The target is a response regulator from Sphingorhabdus sp.

Target sequence: MLQGKRILLVEDEAIIAMMLEDMVVKLEGIAIGPATNVQSGMDMARMEDFDAAVLDVNLGDGTSIEIADLLTERHIPFILATGYDATTQNTHKAPILQKPYMMRDLELALSQIFCRIKTN

Starting minibinder sequence: MDEVREAIKDYPEDEQEEVLRLVDKAKGSRVYDEIVRTIIETAEKVKGEEEKERYEAMEMILRVLRKLARQ

Folding the sequences together gives this model.
């Protein structure tokens, strides 16, 4: 489905990051990272070549808002993964993955950002 | 452990046994609580879904647990 597209993963929980990598590979993508904190996420977002990102909104050392801002400047689409406490501020209009999510949820969200809305 | 056993009780017995063995092997690791929580949440998420979705969830759990056991 992803056909070799490169997906940057920013997720601070190790088991969730492993599951995300597994999902991306099963969707025929290439996982970049995972980055486990805001600083390494920023570094990779600046330095790596990739086609989209999945950003956990709450990282252990802060939020991914700066990373989302950078990706917007770079015109790279992204998905925001969130728990229940960070649902009201989506200034980037990115698709939201509500935790817990499975491969079907991820596939649908990725389809939204790669299959842009056609003209009405 | 009992929460994991309950969460996966509807899966084939050999898969249950492998999950429980690998979870037990991970006791004392820094990621143990995350492993337990993730299994429970994943099993609850797919509860009531089609059989294909439930099998895919178990396969993913096992792949992650097997990978952890090799590290």
């Amino acid at each position: 489905m992803l056909q070799g597209k490169r997906i940057l993963l920013v997720e601070d929980e190790a088991i969730i990051a492993m599951m995300l990598e597994d999902m991306v590979v099963k969707l025929e993508g290439i996982a970049i990272g995972p980055a486990t904190n805001v600083q390494s996420g920023m570094d990779m977002a600046r330095m790596e070549d990739f086609d989209a990102a999945v950003l956990d909104v709450n990282l252990g050392d802060g939020t991914s808002i700066e990373i989302a801002d950078l990706l917007t400047e770079r015109h790279i689409p992204f998905i925001l993964a969130t728990g229940y406490d960070a649902t009201t501020q989506n200034t980037h209009k990115a698709p939201i993955l509500q935790k817990p999510y499975m491969m079907r949820d991820l596939e649908l969200a990725l389809s939204q950002i790669f299959c842009r809305i056609k003209t009405n | 452990m009992d929460e994991v056993r309950e969460a996966i009780k509807d899966y084939p017995e050999d898969e249950q046994e492998e999950v429980l063995r690998l979870v037990d092997k991970a006791k004392g690791s820094r990621v143990y609580d995350e492993i337990v929580r993730t299994i429970i949440e994943t099993a609850e998420k797919v509860k009531g879904e089609e059989e294909k979705e439930r099998y895919e969830a178990m396969e993913m759990i096992l792949r992650v647990l097997r990978k952890l056991a090799r590290q």

All structures and binding outcomes described here come from computation rather than experimental measurement.

## Trial 1: I35V and K45E

The starting design is the first parent, meaning the best design so far. In its helix 3, I35 packs against target I15, while K45 lies against target P100 and forms a salt bridge with target D105. Computationally, the binder carrying I35V and K45E compares very unfavorably with the parent. No reliable binding mode emerges, and neither mutation is kept. Repulsion between E45 and target D105 is a plausible cause, although the pair does not isolate it.

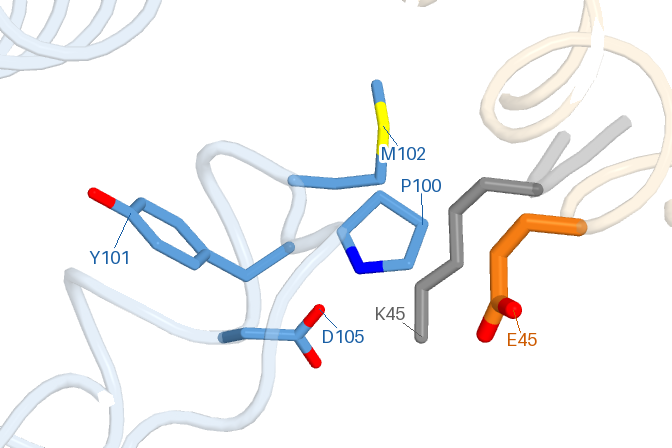
K45E beside target P100, Y101, M102 and D105, with the old side chain in gray, the new one in orange and target residues in blue. In every panel, a dashed line is a polar contact in that particular model; only those that persist from model to model count as bonds in the text.

## Trial 2: K45W and R63A

K45W replaces the partner of target D105, and R63A removes a helix 4 arginine that pairs with target D22 and rests against target K26. Grafting both onto the parent greatly loosens its predicted grip. The variant cannot be placed with confidence and is dropped. Giving up salt bridges on both helices may be responsible.

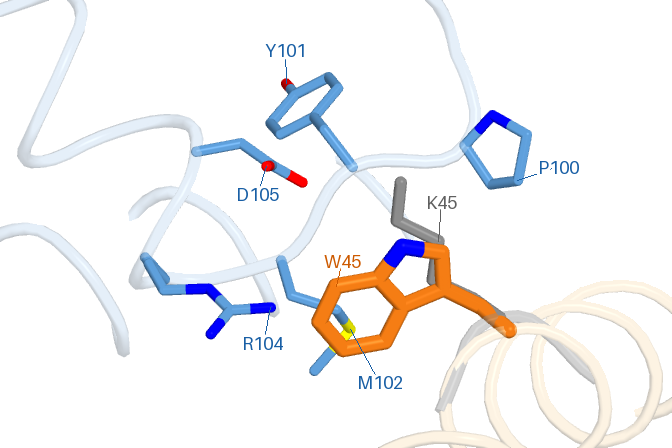
K45W overlaid on the parent's pose, with target P100, Y101, M102, R104 and D105.

## Trial 3: A57D and K67T

In binder helix 4, A57 grazes target M102, and K67 contacts target M18 while pairing with target E21. With A57D and K67T, predicted binding suffers severely. The modelled complex is uncertain, and the parent stands. Aspartate may be poorly tolerated beside a nonpolar methionine, and threonine cannot replace the lysine's charge.

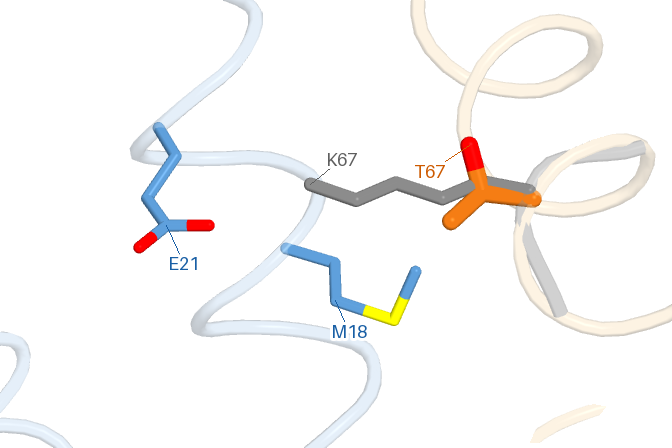
K67T superimposed on the parent's pose, beside target M18 and E21.

## Trial 4: E53K and V64Y

Also in helix 4, binder E53 lightly contacts target R104, and V64 sits against target M18 and M19. The computed outcome for E53K and V64Y, relative to the parent, is a large loss. No dependable pose results, and both are discarded. Tyrosine may be too bulky for the space against the methionines, while lysine may repel target R104.

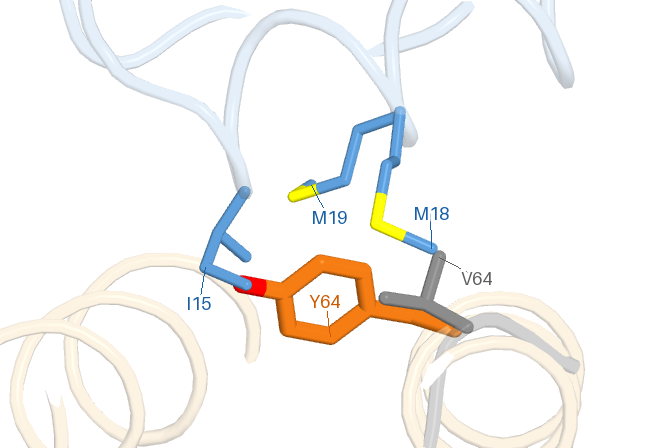
V64Y placed on the parent's pose, with target I15, M18 and M19.

## Trial 5: E34R

Binder E34, in helix 3, touches target E13, A14 and I15 and hydrogen-bonds to the backbone of target A14, I15 and I16. E34R reverses its charge next to the acidic E13. In summary, the prediction is a major setback. The binder has no well-defined position, so E34 stays. Arginine cannot accept hydrogen bonds from backbone amides as a carboxylate does, and those bonds probably outweigh the repulsion from target E13.

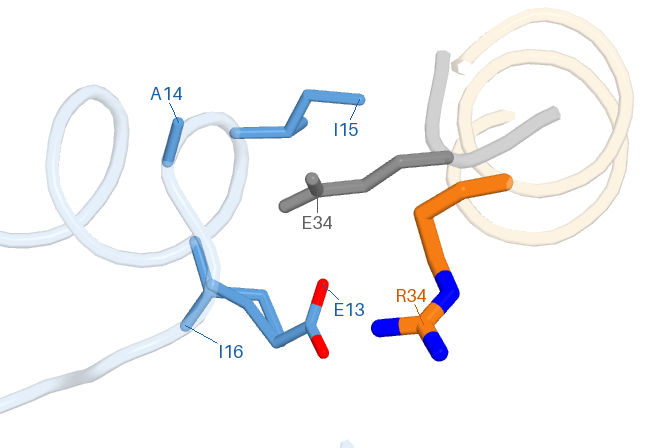
E34R beside target E13, A14, I15 and I16.

## Trial 6: K45R

Consider K45R, which preserves the positive charge of the binder residue contacting target P100 and D105. It makes little difference to predicted binding and is not adopted. Arginine maintains both contacts, hydrogen-bonds to the P100 backbone and reaches target M102, while binder E53 gains a salt bridge with target R104. However, R45 also approaches the positive R104, which may offset these additions.

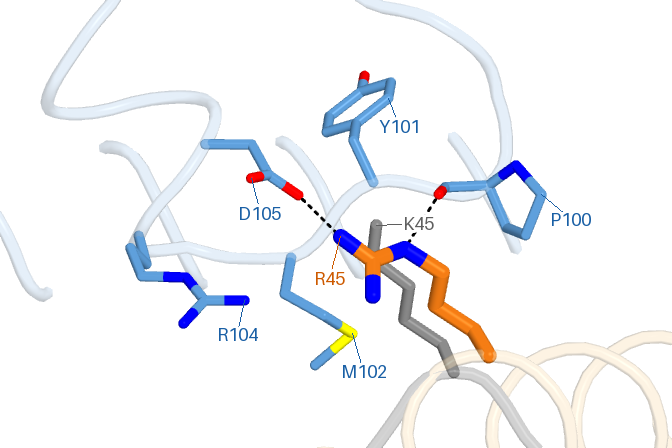
K45R with target P100, Y101, M102, R104 and D105.

## Trial 7: I35V

I35V, now alone, shortens a binder side chain that rests on target I15. Computationally, this binder compares favorably with the parent, and the mutation is carried forward. Valine still packs against I15, so the contacts do not explain the gain. The result does point to K45E as the likely source of the loss in trial 1.

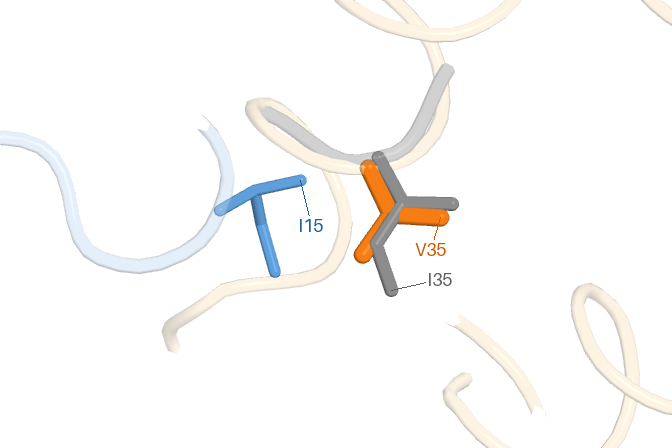
I35V next to target I15.

## Trial 8: V31D and V64A

Binder V31, in helix 3, contacts target I15, and V64 contacts target M18 and M19. Introducing V31D and V64A leaves the parent's predicted grip about unchanged, and neither is kept. D31 only brushes target A14, and A64 makes marginal contact with target I15, M18 and M19. Binder E34 also loses its packing against target A14 and I15 and its hydrogen bond to I15. The contacts leave unexplained why this thinner interface fares as well.

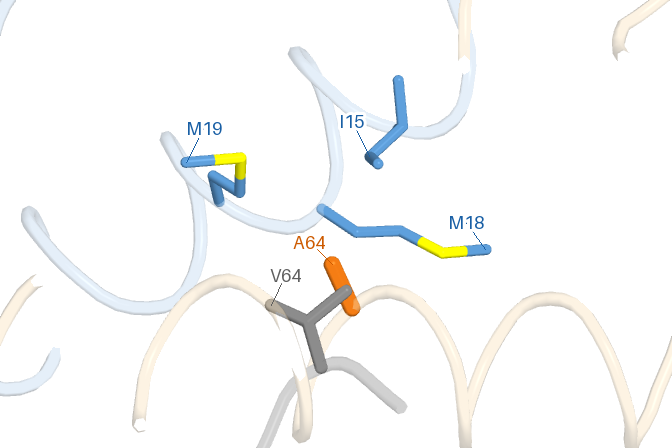
V64A with target I15, M18 and M19.

## Trial 9: A57G

A57G removes a methyl group from binder helix 4, at a position that just reaches target M102. With this mutation, predicted binding suffers greatly. No trustworthy complex is obtained, and alanine is retained. Because the original contact is so slight, destabilization of the helix by flexible glycine seems a likelier cause than lost packing against the target.

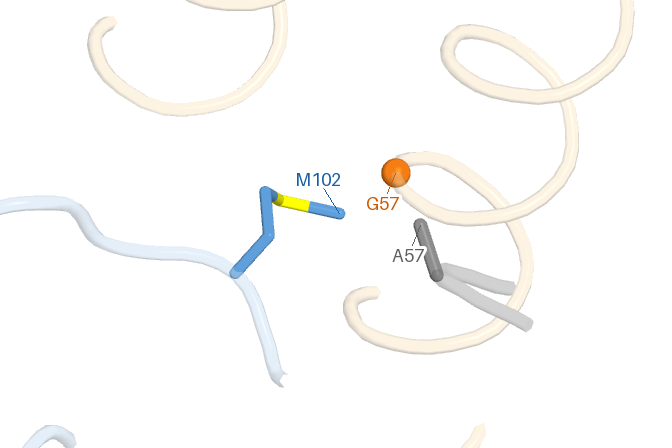
A57G near target M102.

## Trial 10: E34M and R37K

Binder E34 hydrogen-bonds to the target backbone from A14 to I16, and R37, a helical turn away, pairs with target E13. The modelled outcome for E34M and R37K, set against the parent, is a heavy loss. The binder's placement is unreliable, and the pair is rejected. Methionine cannot reproduce the carboxylate's hydrogen bonds, which would fit trial 5, but the shorter reach of lysine could also contribute.

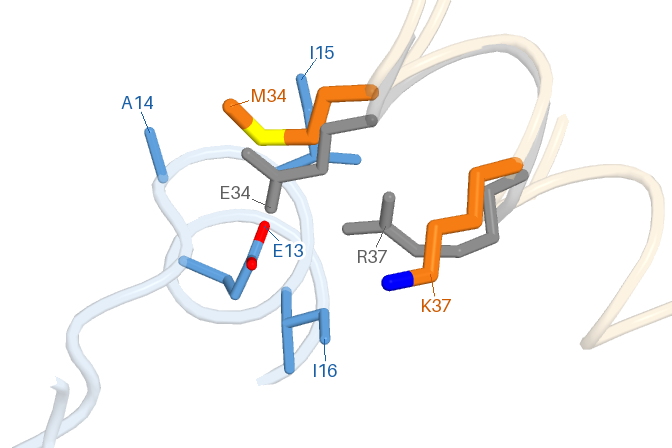
E34M and R37K with target E13, A14, I15 and I16.

## Trial 11: T38W

T38W puts a large aromatic ring in binder helix 3, where threonine lies against target I15 and M19. The predicted result is a large setback, and T38 remains. Tryptophan touches the same residues, but binder M60 loses contact with target M23. The ring may wedge the surfaces apart, holding helix 4 away from part of the target.

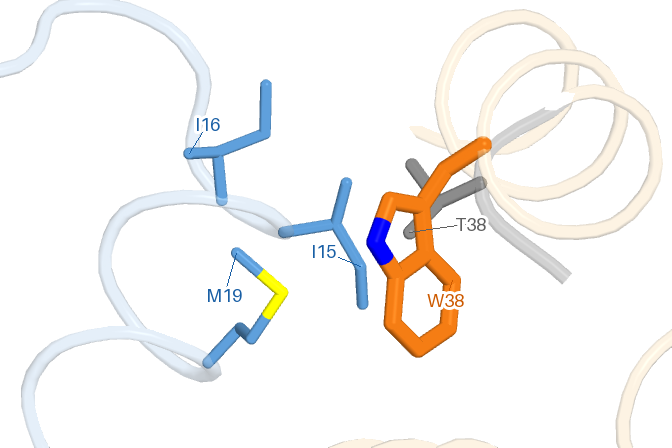
T38W beside target I15, I16 and M19.

## Trial 12: E34A and E53D

Next, E34A truncates the binder's link to the target backbone at A14 to I16, and E53D shortens a residue that pairs with target R104 in the current parent. Together they hurt predicted binding and are set aside. D53 preserves the salt bridge, whereas A34 only skims target E13 and I15. Binder V64 gains contact with I15 as L68 loses it, and R63 no longer packs against target K26. The missing backbone hydrogen bonds are the likeliest cause, though E34A is not tested alone.

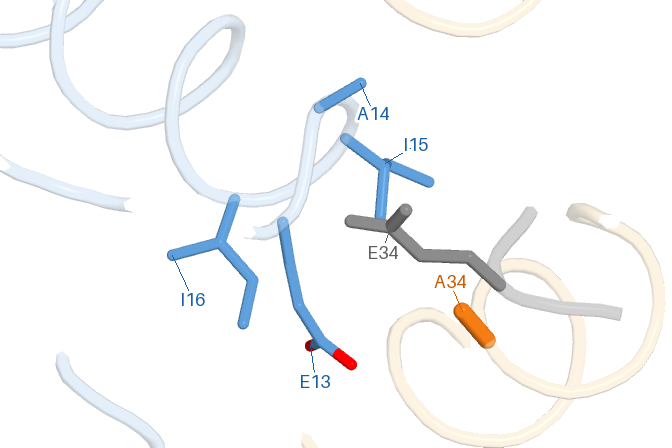
E34A with target E13, A14, I15 and I16.

## Trial 13: T38S and K45E

T38S removes a methyl group from the binder residue facing target I15 and M19, and K45E reverses the charge facing target D105. Computationally, the double mutant binds far less favorably than the parent. It has no convincing pose and is not kept. The resemblance to trial 1 supports repulsion from D105 as an explanation, although a cost from serine cannot be excluded.

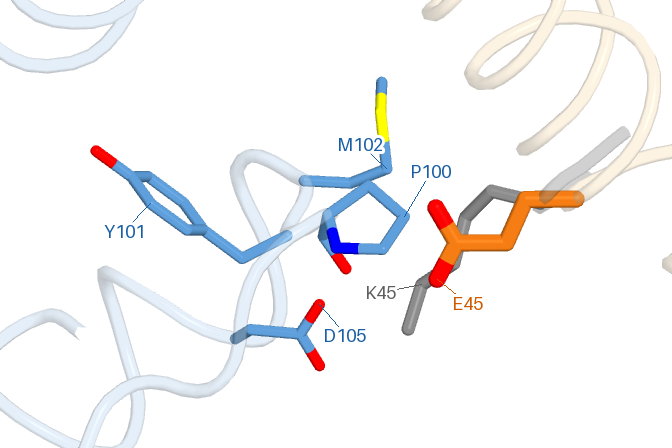
K45E overlaid on the parent's pose, with target P100, Y101, M102 and D105.

## Trial 14: K45H and E56K

Binder K45 contacts target P100 and D105, while E56, in helix 4, has a glancing contact with target M103. Adding K45H and E56K to the parent sharply weakens its predicted hold. The bound arrangement is uncertain, and both are dropped. Histidine is short and mostly uncharged at neutral pH, so it probably cannot sustain the salt bridge; the share due to E56K is unknown.

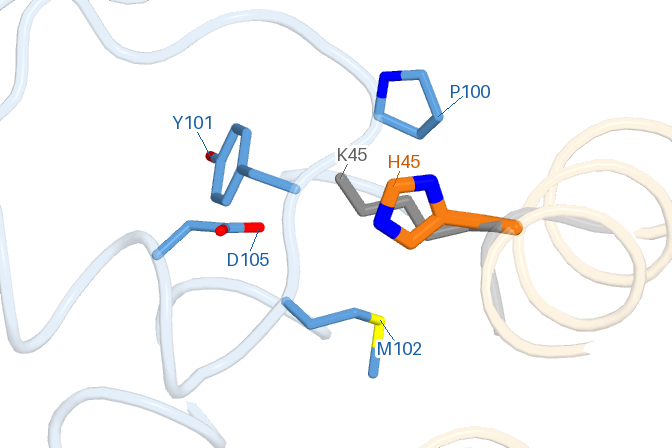
K45H superimposed on the parent's pose, near target P100, Y101, M102 and D105.

## Trial 15: D10G and T42V

Binder D10 lies in a loop with no consistent target contact, and T42, in helix 3, touches target M102. With D10G and T42V, predicted binding improves, and both enter the parent. V42 contacts target M19 as well as M102, G10 remains off the interface, and binder E49 loses its salt bridge with target R104. Exchanging a hydroxyl for a methyl plausibly suits the nonpolar methionines, but an indirect benefit from D10G is also possible.

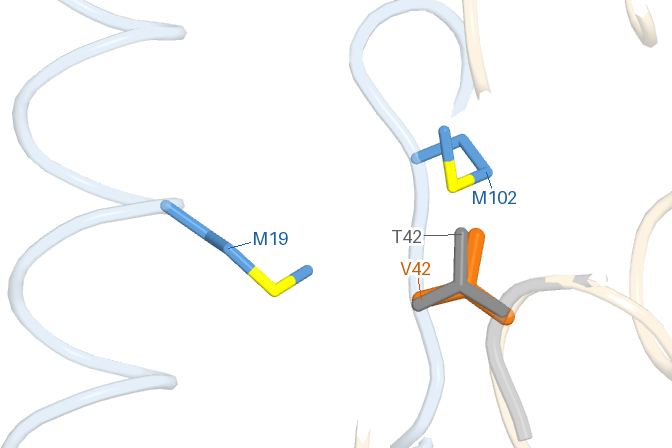
T42V with target M19 and M102.

## Trial 16: D24E and I61M

Neither binder D24, in helix 2, nor I61, in helix 4, regularly touches the target. The computed outcome for D24E and I61M is essentially a tie with the parent, which is retained. E24 stays clear of the target, and M61 just reaches target M19. These conservative mutations seem to add too little contact to matter.

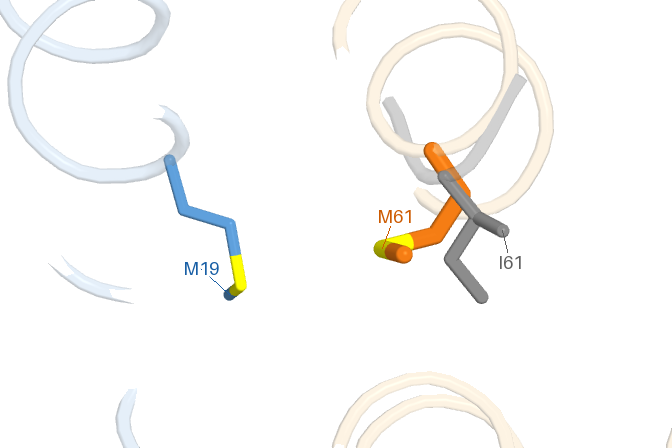
I61M near target M19.

## Trial 17: A43F and A69E

A43F, in binder helix 3, and A69E, in helix 4, replace alanines that make no persistent target contact. Overall, the prediction is an improvement, and both are carried forward. Neither new residue engages the target steadily, so direct contacts do not account for the gain. An effect on the binder's own packing or surface charge is conceivable, but neither mutation can be credited alone.

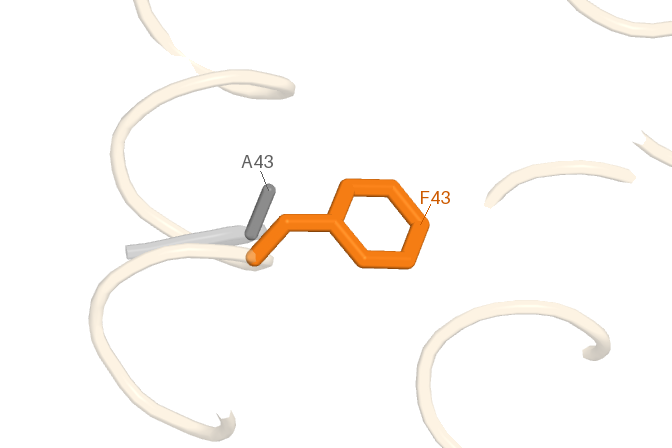
A43F, with no target residue close enough to be drawn.

## Trial 18: T38I and Y55E

Take T38I, at the binder position facing target I15 and M19, together with Y55E, at a helix 4 position lacking stable target contact. The pair leaves predicted binding about where it is and is not adopted. I38 keeps the threonine's contacts and adds target I16, while E55 stays off the interface. Position 38 appears to accommodate a modest branched side chain more readily than tryptophan, though the two mutations could mask each other's effects.

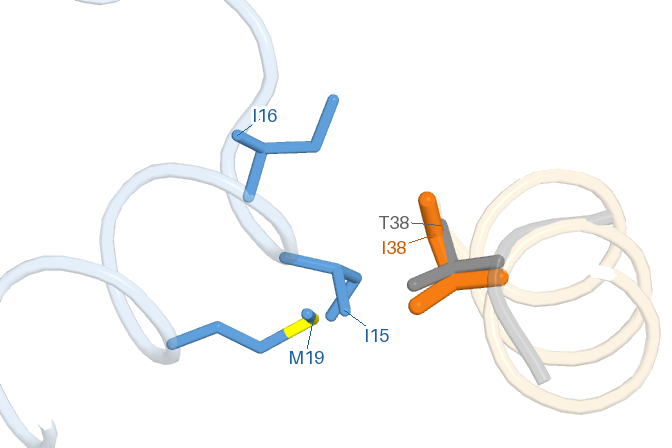
T38I beside target I15, I16 and M19.

## Trial 19: E34K and K67V

E34K replaces the binder carboxylate that meets the target backbone at A14 to I16, and K67V replaces the lysine contacting target M18 and E21. Computationally, this binder compares unfavorably with the parent, which stays in place. K34 touches target E13 and I16 without the backbone hydrogen bonds, and V67 keeps M18 but gives up the E21 salt bridge. Binder R37 also loses its pairing with E13, while V64 gains contact with target I15. The lost polar interactions probably outweigh the added packing.

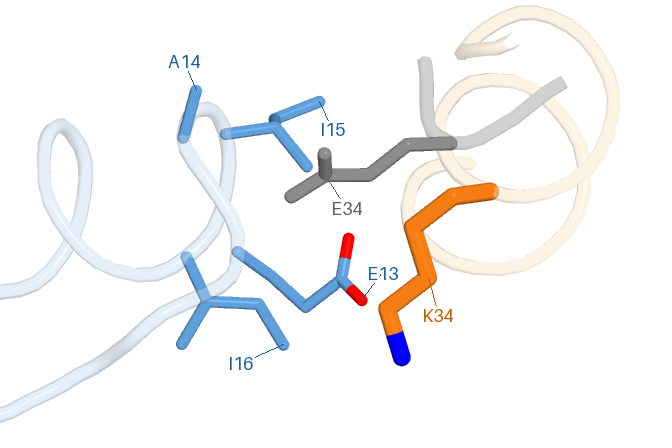
E34K with target E13, A14, I15 and I16.

## Final design

The best design is the one from trial 17, which carries D10G, I35V, T42V, A43F and A69E. It is predicted to bind far better than the starting design, and its interface is modelled with confidence.

Final sequence: MDEVREAIKGYPEDEQEEVLRLVDKAKGSRVYDEVVRTIIEVFEKVKGEEEKERYEAMEMILRVLRKLERQ

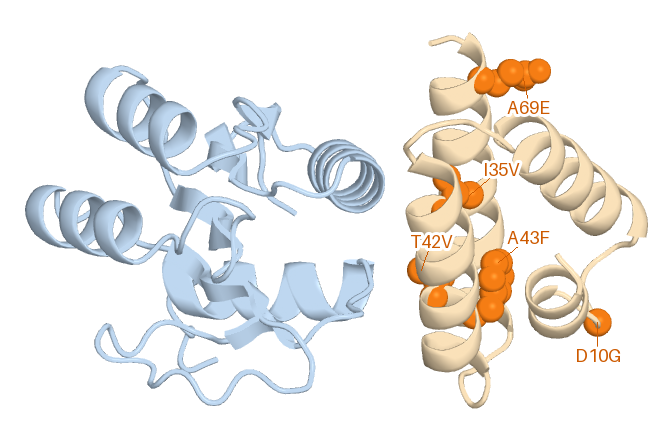
The final complex, with the target in pale blue, the binder in pale orange and side chains that differ from the start as orange spheres.

## What the predictions favor

The predictions favor nonpolar side chains of moderate size along binder helices 3 and 4, covering a target surface rich in methionine. Binder V31, V35, T38 and L68 meet target I15; T38, V42, M60 and V64 meet target M19; V64, K67 and L68 meet target M18; and V42, V46 and M60 meet target M102. Valine is preferred to isoleucine at position 35 and is part of a favorable pair at 42. Tryptophan at 38 is strongly disfavored, as is a pair containing tyrosine at 64, whereas V31D with V64A is tolerated.

Around this patch, the models favor glutamate at binder position 34, apparently for its hydrogen bonds to the target backbone, and lysine or arginine at 45, opposite target D105. Every variant that departs from these choices fares worse, although most carry a second mutation. Binder R37, R63 and K67 pair with target E13, D22 and E21, respectively, and seem worth keeping, but they are changed only in double mutants. The salt bridge from binder E49 to target R104 is present in the final model, yet seems dispensable given its absence in trial 15.

On these predictions, a design should avoid glycine at 57, bulky rings facing target M19, and loss of the carboxylate at 34 or the positive charge at 45. Positions outside the interface also merit attention, since A43F with A69E improves computed binding without steady target contact.